# Reading a minibinder interface on a homeodomain-like protein

The target is a homeodomain-like domain-containing protein from Bacilli, and the sequence here may be just one of its domains.

Target sequence: MFPYRLILELQGEEERSLRSIAAMTHHSRQKVTEVIRLAEKRGLKCPLDEEMTDPWIEDFLYPEKKLEASGRHVIDFDYYRKMMPT

Starting design, a 64-residue minibinder: MSEEEIRRLIGEMLDAAERDPRIDPVGVVMGAPMILRALREGNLRLARRILEFVLSYIRSRMSQ

Co-folded model of the target and the binder:
């Protein structure tokens, strides 16, 4: 699994440079930068809860992958409102 | 913060994302099921944390 959590913790808790994070995780600086900037865009901040595993973070940062997998291409706000009974 | 208050705030964030073109609705609407799943599992702390993330995003967009 791509190391989303490690990248975000190295940046947000240890304040490592993008170059250092890329070297430590064996990924390109471009990909590392993408993940960090997307986390900032979506409001994802350290410290991360135990439940925020790599799959969880992927779903939070790349929600369109889940949307496409479900067959939904248009936002239906009423569908999401109906998930909130009472 | 209670489960009922969290559900109310989810509704408000969905309303904001629908009305305000500055907000990318995809990230907001996908936050709702993640919060609701945490509530269903009895993890109120996680639900509040996810809600904080999404509200922080919304606030940042509305200030631009």
């Amino acid at each position: 699994m791509f190391p989303y959590r490690l990248i975000l913790e190295l940046q947000g808790e240890e304040e490592r440079s993008l170059r250092s994070i890329a070297a430590m995780t064996h990924h390109s600086r471009q990909k590392v930068t993408e993940v960090i900037r997307l986390a900032e865009k979506r409001g994802l901040k350290c410290p991360l809860d135990e439940e925020m595993t790599d799959p969880w973070i992927e779903d939070f940062l790349y929600p369109e992958k889940k949307l496409e997998a479900s067959g939904r291409h248009v936002i239906d706000f009423d569908y999401y409102r109906k998930m909130m009974p009472t | 913060m209670s489960e009922e208050e969290i559900r109310r705030l989810i509704g408000e964030m969905l309303d904001a994302a629908e009305r305000d073109p500055r907000i990318d609705p995809v990230g907001v609407v996908m936050g709702a099921p993640m919060i609701l799943r945490a509530l269903r599992e009895g993890n109120l702390r996680l639900a509040r944390r996810i809600l904080e993330f999404v509200l922080s995003y919304i606030r940042s967009r509305m200030s631009q």

The site has two main parts. Binder helix 3 lies along the target stretch from K41 to F60, while binder helices 1 and 2 meet the region from target P63 to M84. Structures and effects on binding all come from prediction, and none is a laboratory measurement.

Substitutions are always in the binder. Each variant is made from, and compared with, the best design so far, called the working design.

## 1. F53A

What does F53A do in helix 3?

Result: The variant is far inferior by the score. Binder F53 rests against target G43, L44, K45, M52 and F60, and with alanine the complex cannot be modelled reliably. A methyl group probably leaves this largely nonpolar pocket empty.

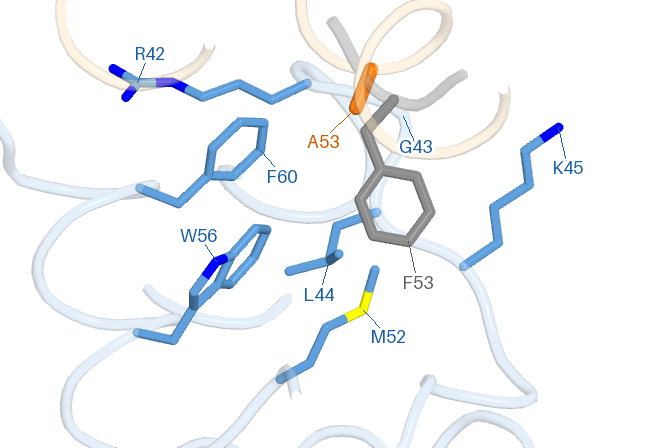
F53A beside target L44, M52 and F60, with the old side chain gray, the new one orange and target residues blue. Only one of the repeated predictions is pictured each time, with dashes for its possible hydrogen bonds; the text counts only contacts that most of the models share.

## 2. V29Y

How does V29Y fare in helix 2?

Result: By the score, it is inferior. Valine touches target I75, F77 and Y80. Tyrosine gives up F77, which binder L14 picks up, and binder V54 loses target F60. The ring may be too bulky for a space that suits valine.

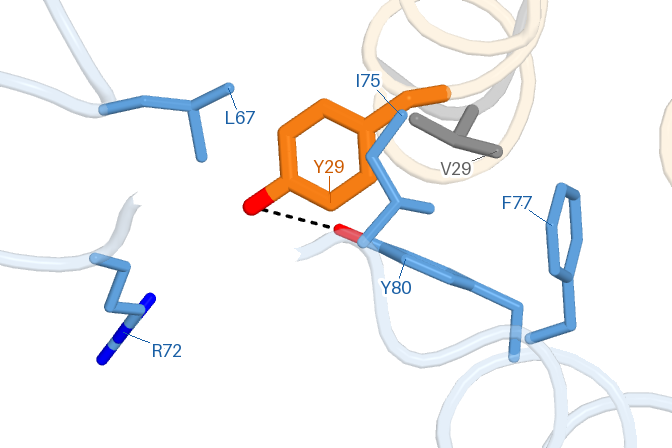
V29Y with target I75, F77 and Y80.

## 3. L14W/D15F/V29Y/N43H

What happens with L14W/D15F/V29Y/N43H?

Result: The score rates this set far inferior, and no dependable binding arrangement emerges. It enlarges L14, which lies against target Y80 and R81, removes D15's salt bridge to target R81, and replaces N43, a hydrogen-bond partner of target E51. V29Y is unfavorable alone, but the blame cannot be divided.

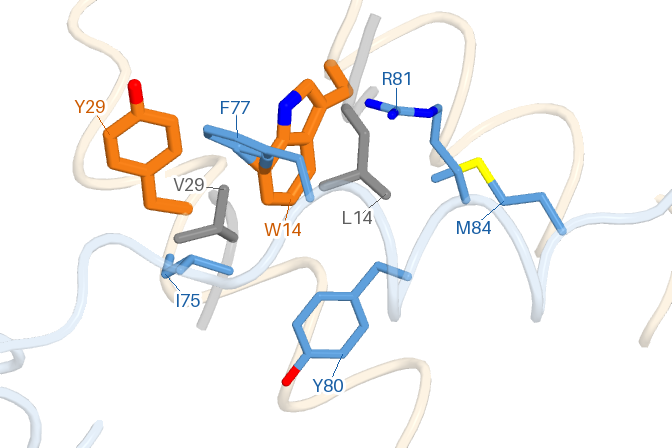
L14W and V29Y near target F77, Y80 and R81.

## 4. D15L/E18R/R45K/L46A

Where does D15L/E18R/R45K/L46A leave the design?

Result: It ends up far inferior by the score, with its placement uncertain. Both acidic partners of target R81 disappear, and one becomes a positive charge that could repel it. R45 and L46, which meet target D49 and E51, change too, so no single cause is isolated.

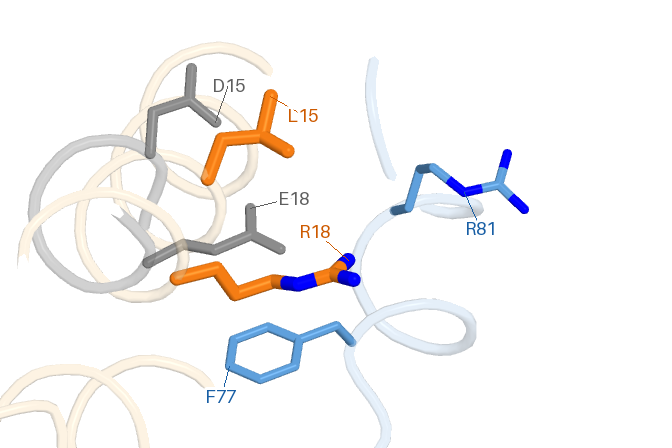
E18R and D15L beside target F77 and R81.

## 5. R7I/E18P/G27A/L46M

How does R7I/E18P/G27A/L46M compare?

Result: This variant is far inferior by the score and has no trustworthy docked structure. R7 and G27 only graze the target beforehand, whereas L46 and E18 contact it steadily. Proline at 18 removes a salt bridge to target R81 and could distort helix 1, a plausible but unproven cause.

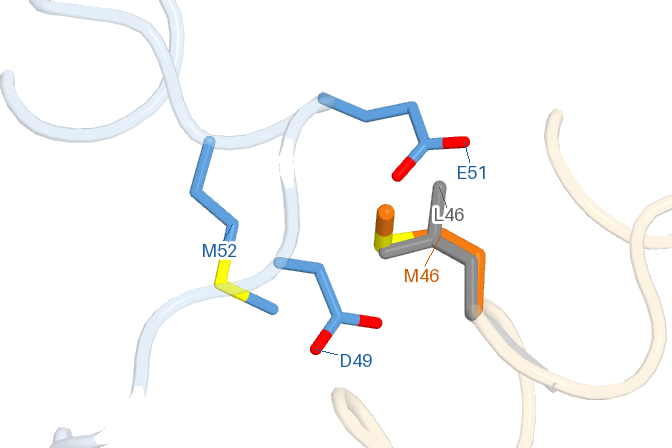
L46M near target D49, E51 and M52, with the variant overlaid on the earlier design's pose.

## 6. I50T

What is the effect of I50T in helix 3?

Result: The score is essentially unchanged, and the working design keeps I50. Threonine holds isoleucine's contact with target W56 and adds F60, while binder L46 and R49 rearrange their contacts. Its similar branched shape may be enough despite the hydroxyl.

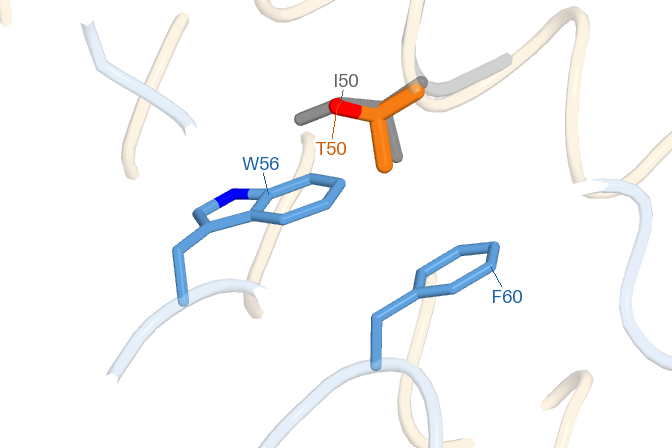
I50T with target W56 and F60.

## 7. G31S

What follows from G31S in helix 2?

Result: The variant is superior by the score and becomes the working design. Glycine has no consistent target contact; serine just brushes target F60, and binder L14 gains target F77. These small changes explain little. Replacing a flexible glycine may steady the helix.

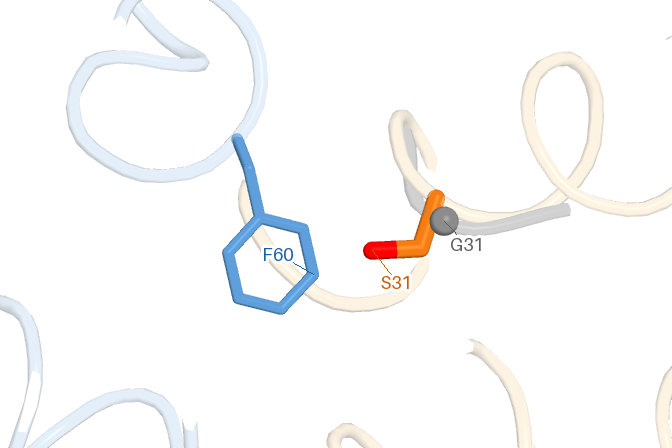
G31S near target F60.

## 8. F53L

How does the design respond to F53L?

Result: By the score, leucine is far inferior. Of the pocket phenylalanine fills, it reaches only target L44 and F60, and binder S56 loses its hydrogen bond to target K45. Together with F53A, this suggests that the pocket needs a broad ring as well as nonpolar character.

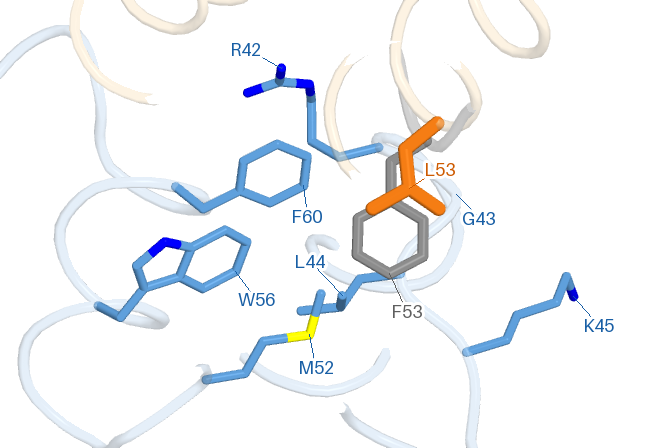
F53L among target G43, L44, K45, M52, W56 and F60.

## 9. L14R/I50V/F53I/Y57E

What comes of L14R/I50V/F53I/Y57E?

Result: The combination proves far inferior by the score. R14 loses leucine's contacts with target F77, Y80 and R81, and I53 keeps only target G43 and F60. V50 still touches target W56, while E57 trades target K41 for a salt bridge to R42. That ion pair apparently cannot offset the lost packing.

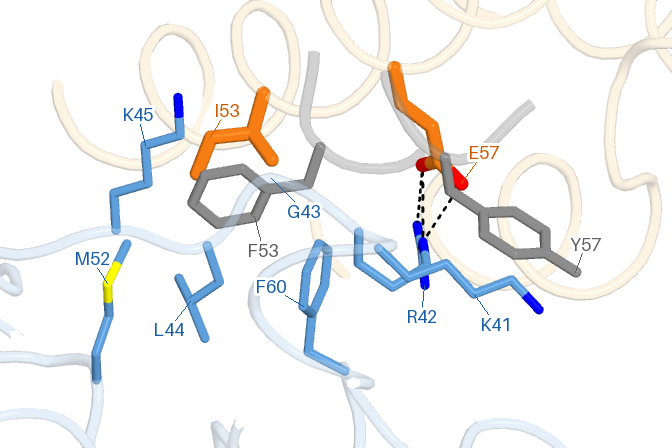
F53I and Y57E with target K41, R42, G43 and F60.

## 10. Y57F

What difference does Y57F make in helix 3?

Result: It is inferior by the score. Both rings lie against target K41 and R42, and the only loss is a distant salt bridge from binder R45 to target E51. The contacts do not clearly explain the drop, though a hydroxyl may suit these charged surroundings.

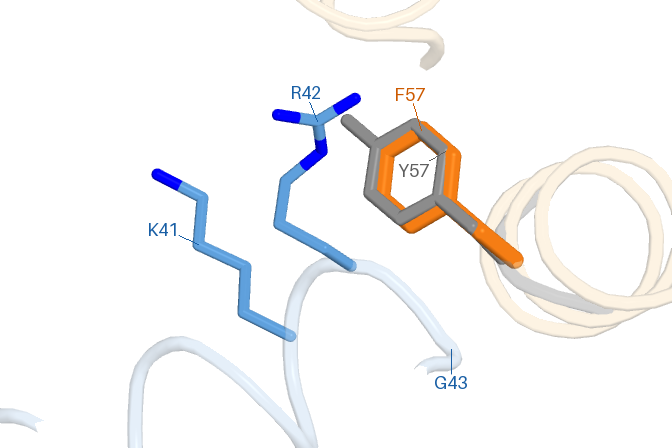
Y57F beside target K41 and R42.

## 11. D24E/R45M/L46Q/F53L

How does D24E/R45M/L46Q/F53L perform?

Result: The score marks it far inferior, and the model finds no convincing fit. F53L is costly alone and may suffice as an explanation. The set also removes R45's salt bridges to target D49 and E51, makes neighboring L46 polar, and lengthens D24, the partner of target R42.

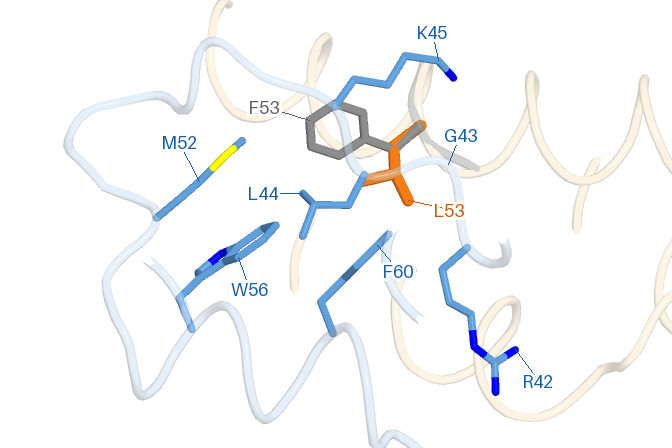
F53L near target L44, M52 and F60, superimposed on the earlier design's pose.

## 12. M34V

What does M34V bring to helix 2?

Result: Valine is far inferior by the score. Methionine lies against target W56 and F60, and without it the binder's position is unresolved. A short, branched side chain probably cannot reach these rings as flexible methionine does.

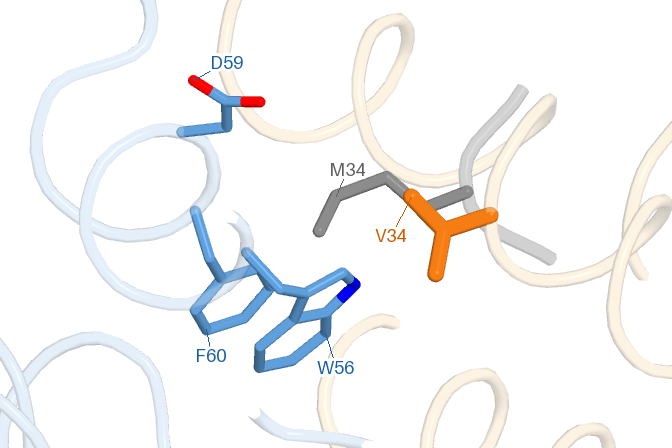
M34V with target W56, D59 and F60.

## 13. R7Q/L14I/L36F/F53Y

How does R7Q/L14I/L36F/F53Y turn out?

Result: It comes out inferior by the score. Q7 meets target M84, I14 keeps leucine's partners, and F36 adds target P85. Y53 retains much of the pocket and hydrogen-bonds to the backbone of target K45, but loses W56. Binder A17 also loses target F77, and binder D24 its salt bridge to target R42. The cost cannot be assigned to one substitution.

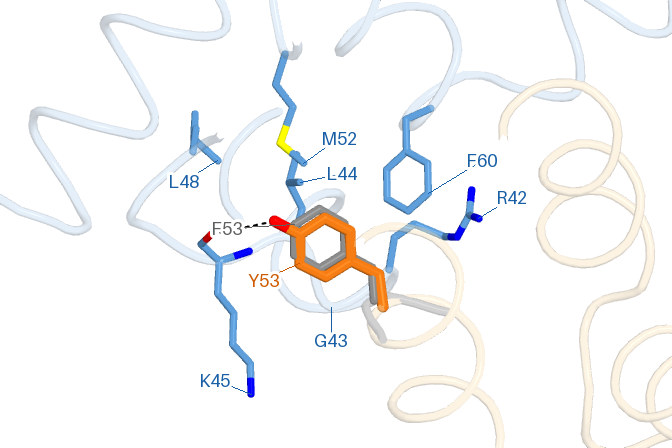
F53Y with target L44, K45, M52 and F60.

## 14. E18F/N43D/L46I/F53E

What is the outcome of E18F/N43D/L46I/F53E?

Result: By the score it is far inferior, and no credible complex is predicted. F53E puts a charge in the nonpolar pocket, N43D puts an acid beside target E51, E18F removes a salt bridge to target R81, and L46I reshapes a contact with target D49 and E51. Several of these could contribute.

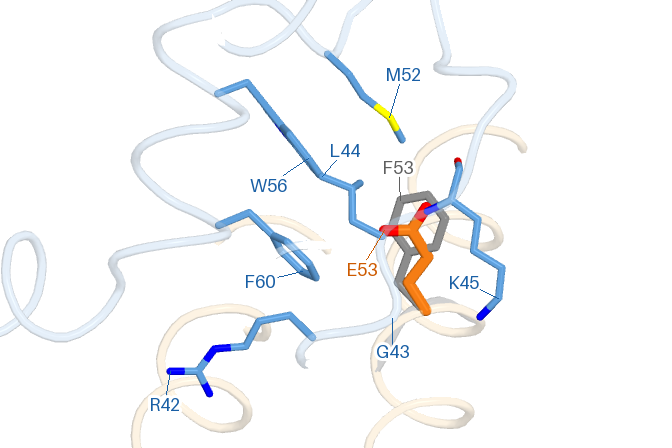
F53E near target L44, M52 and F60, with the variant placed on the earlier design's pose.

## 15. M30Y

How does M30Y affect helix 2's fit?

Result: The score finds it inferior. Tyrosine keeps methionine's contacts with target P63, L67 and Y80 but loses K66. Binder V26 also loses target E64, and binder D24 its salt bridge to target R42. The rigid ring may displace the start of the helix.

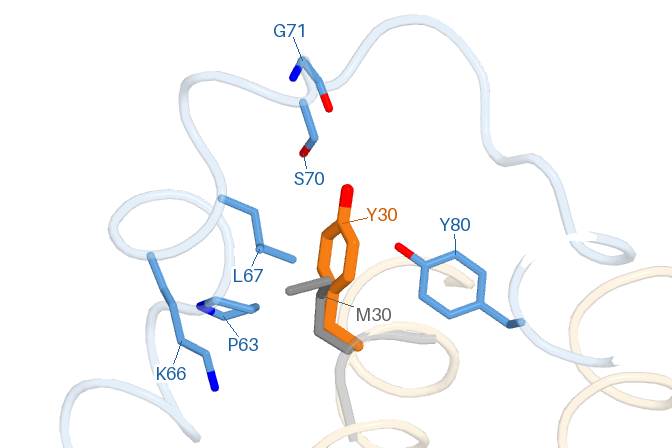
M30Y with target P63, K66, L67 and Y80.

## 16. G27A

What does G27A do by itself?

Result: Alanine is superior by the score and joins G31S in the working design. Glycine only skims target R42 and P63. A27 rests against R42 and hydrogen-bonds to it through the binder backbone, although binder D24's salt bridge to R42 is lost. The methyl probably adds packing and stabilizes helix 2, a benefit hidden in variant 5.

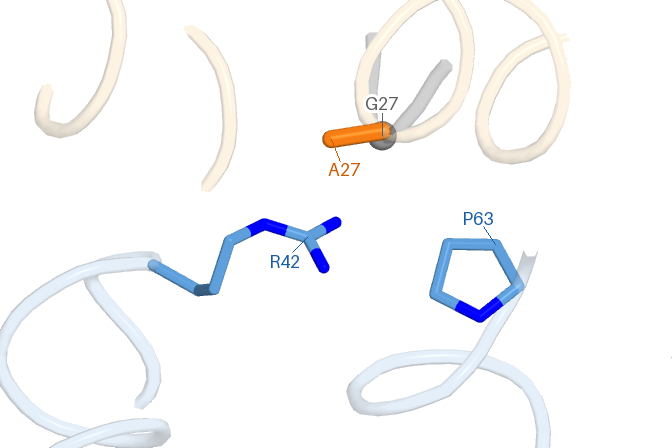
G27A beside target R42 and P63.

## 17. N43R

What happens with N43R in the loop before helix 3?

Result: This variant is inferior by the score. Asparagine hydrogen-bonds to target E51, whereas arginine merely leans on it, forming no salt bridge despite the opposite charges. Binder A27 also loses its hydrogen bond to target R42, and binder Y57 loses target K41. The shorter side chain seems to have the better geometry.

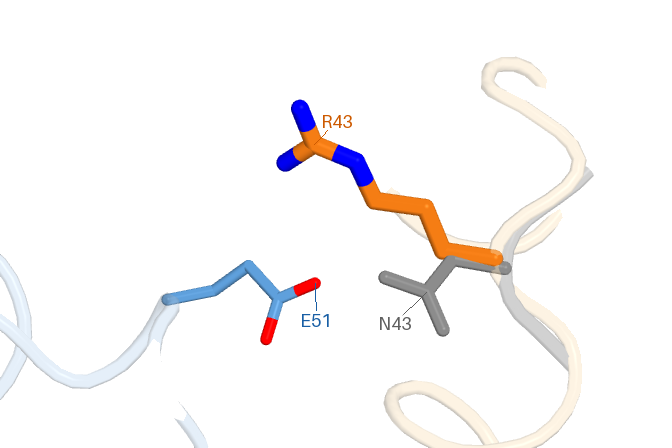
N43R beside target E51.

## 18. P33E

How does P33E fare in helix 2?

Result: By the score, it is far inferior. Glutamate keeps proline's contact with target Y80 and adds a hydrogen bond to it, but binder V26 loses target P63 and E64, and binder L14 loses target R81. The new charge finds no salt bridge here and may shift the helix.

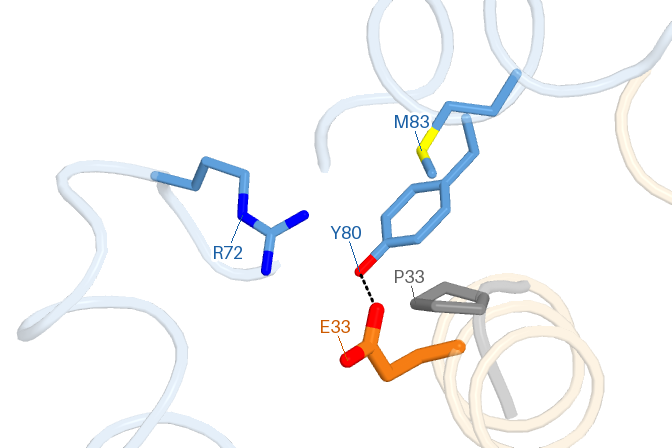
P33E with target R72, Y80 and M83.

## 19. V26A/M30I/P33E/L36A

What about V26A/M30I/P33E/L36A?

Result: The set is superior by the score and becomes the working design. E33 now forms a salt bridge with target R72 and touches target Y80 and M83. A26 keeps target P63 and E64 but releases L67 and I75, I30 keeps target P63, K66 and L67 but releases Y80, and A36 still meets target M83 and M84. The trimmed neighbors may let the helix settle so that glutamate reaches R72, but only the group can be credited.

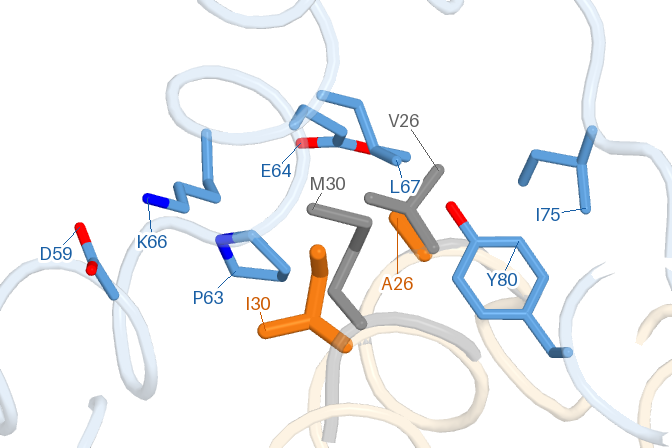
M30I and V26A with target P63, E64, K66 and L67.

## What this target wants from a binder

The best design carries V26A/G27A/M30I/G31S/P33E/L36A, all in helix 2. It is far superior to the start by the score, and its interface is predicted with confidence.

Final sequence: MSEEEIRRLIGEMLDAAERDPRIDPAAVVISAEMIARALREGNLRLARRILEFVLSYIRSRMSQ

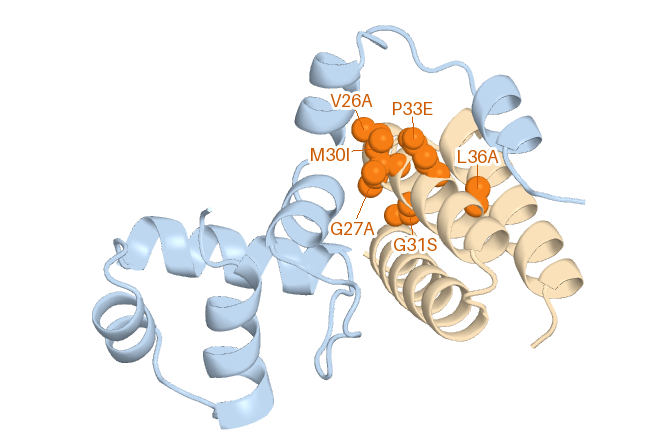
The final complex, with the target pale blue, the binder pale orange and side chains that differ from the start as orange spheres.

The predictions favor two nonpolar anchors on the binder: F53 against target G43, L44, M52 and F60, and M34 against target W56 and F60. They also favor tyrosine at binder 57 beside target K41 and R42, and asparagine at binder 43 for target E51. Binder position 50 tolerates threonine.

Along helix 2, the models prefer compact side chains: A27 and S31 over glycine, and V29 against target I75, F77 and Y80. Binder E33, paired with target R72, is favored only in the company of A26, I30 and A36. Binder L14, D15 and E18 supply packing and salt bridges around target R81, though none is tested alone.

The predictions argue against shrinking either anchor, putting tyrosine at binder 29 or 30, and adding a charge simply because an opposite one lies nearby.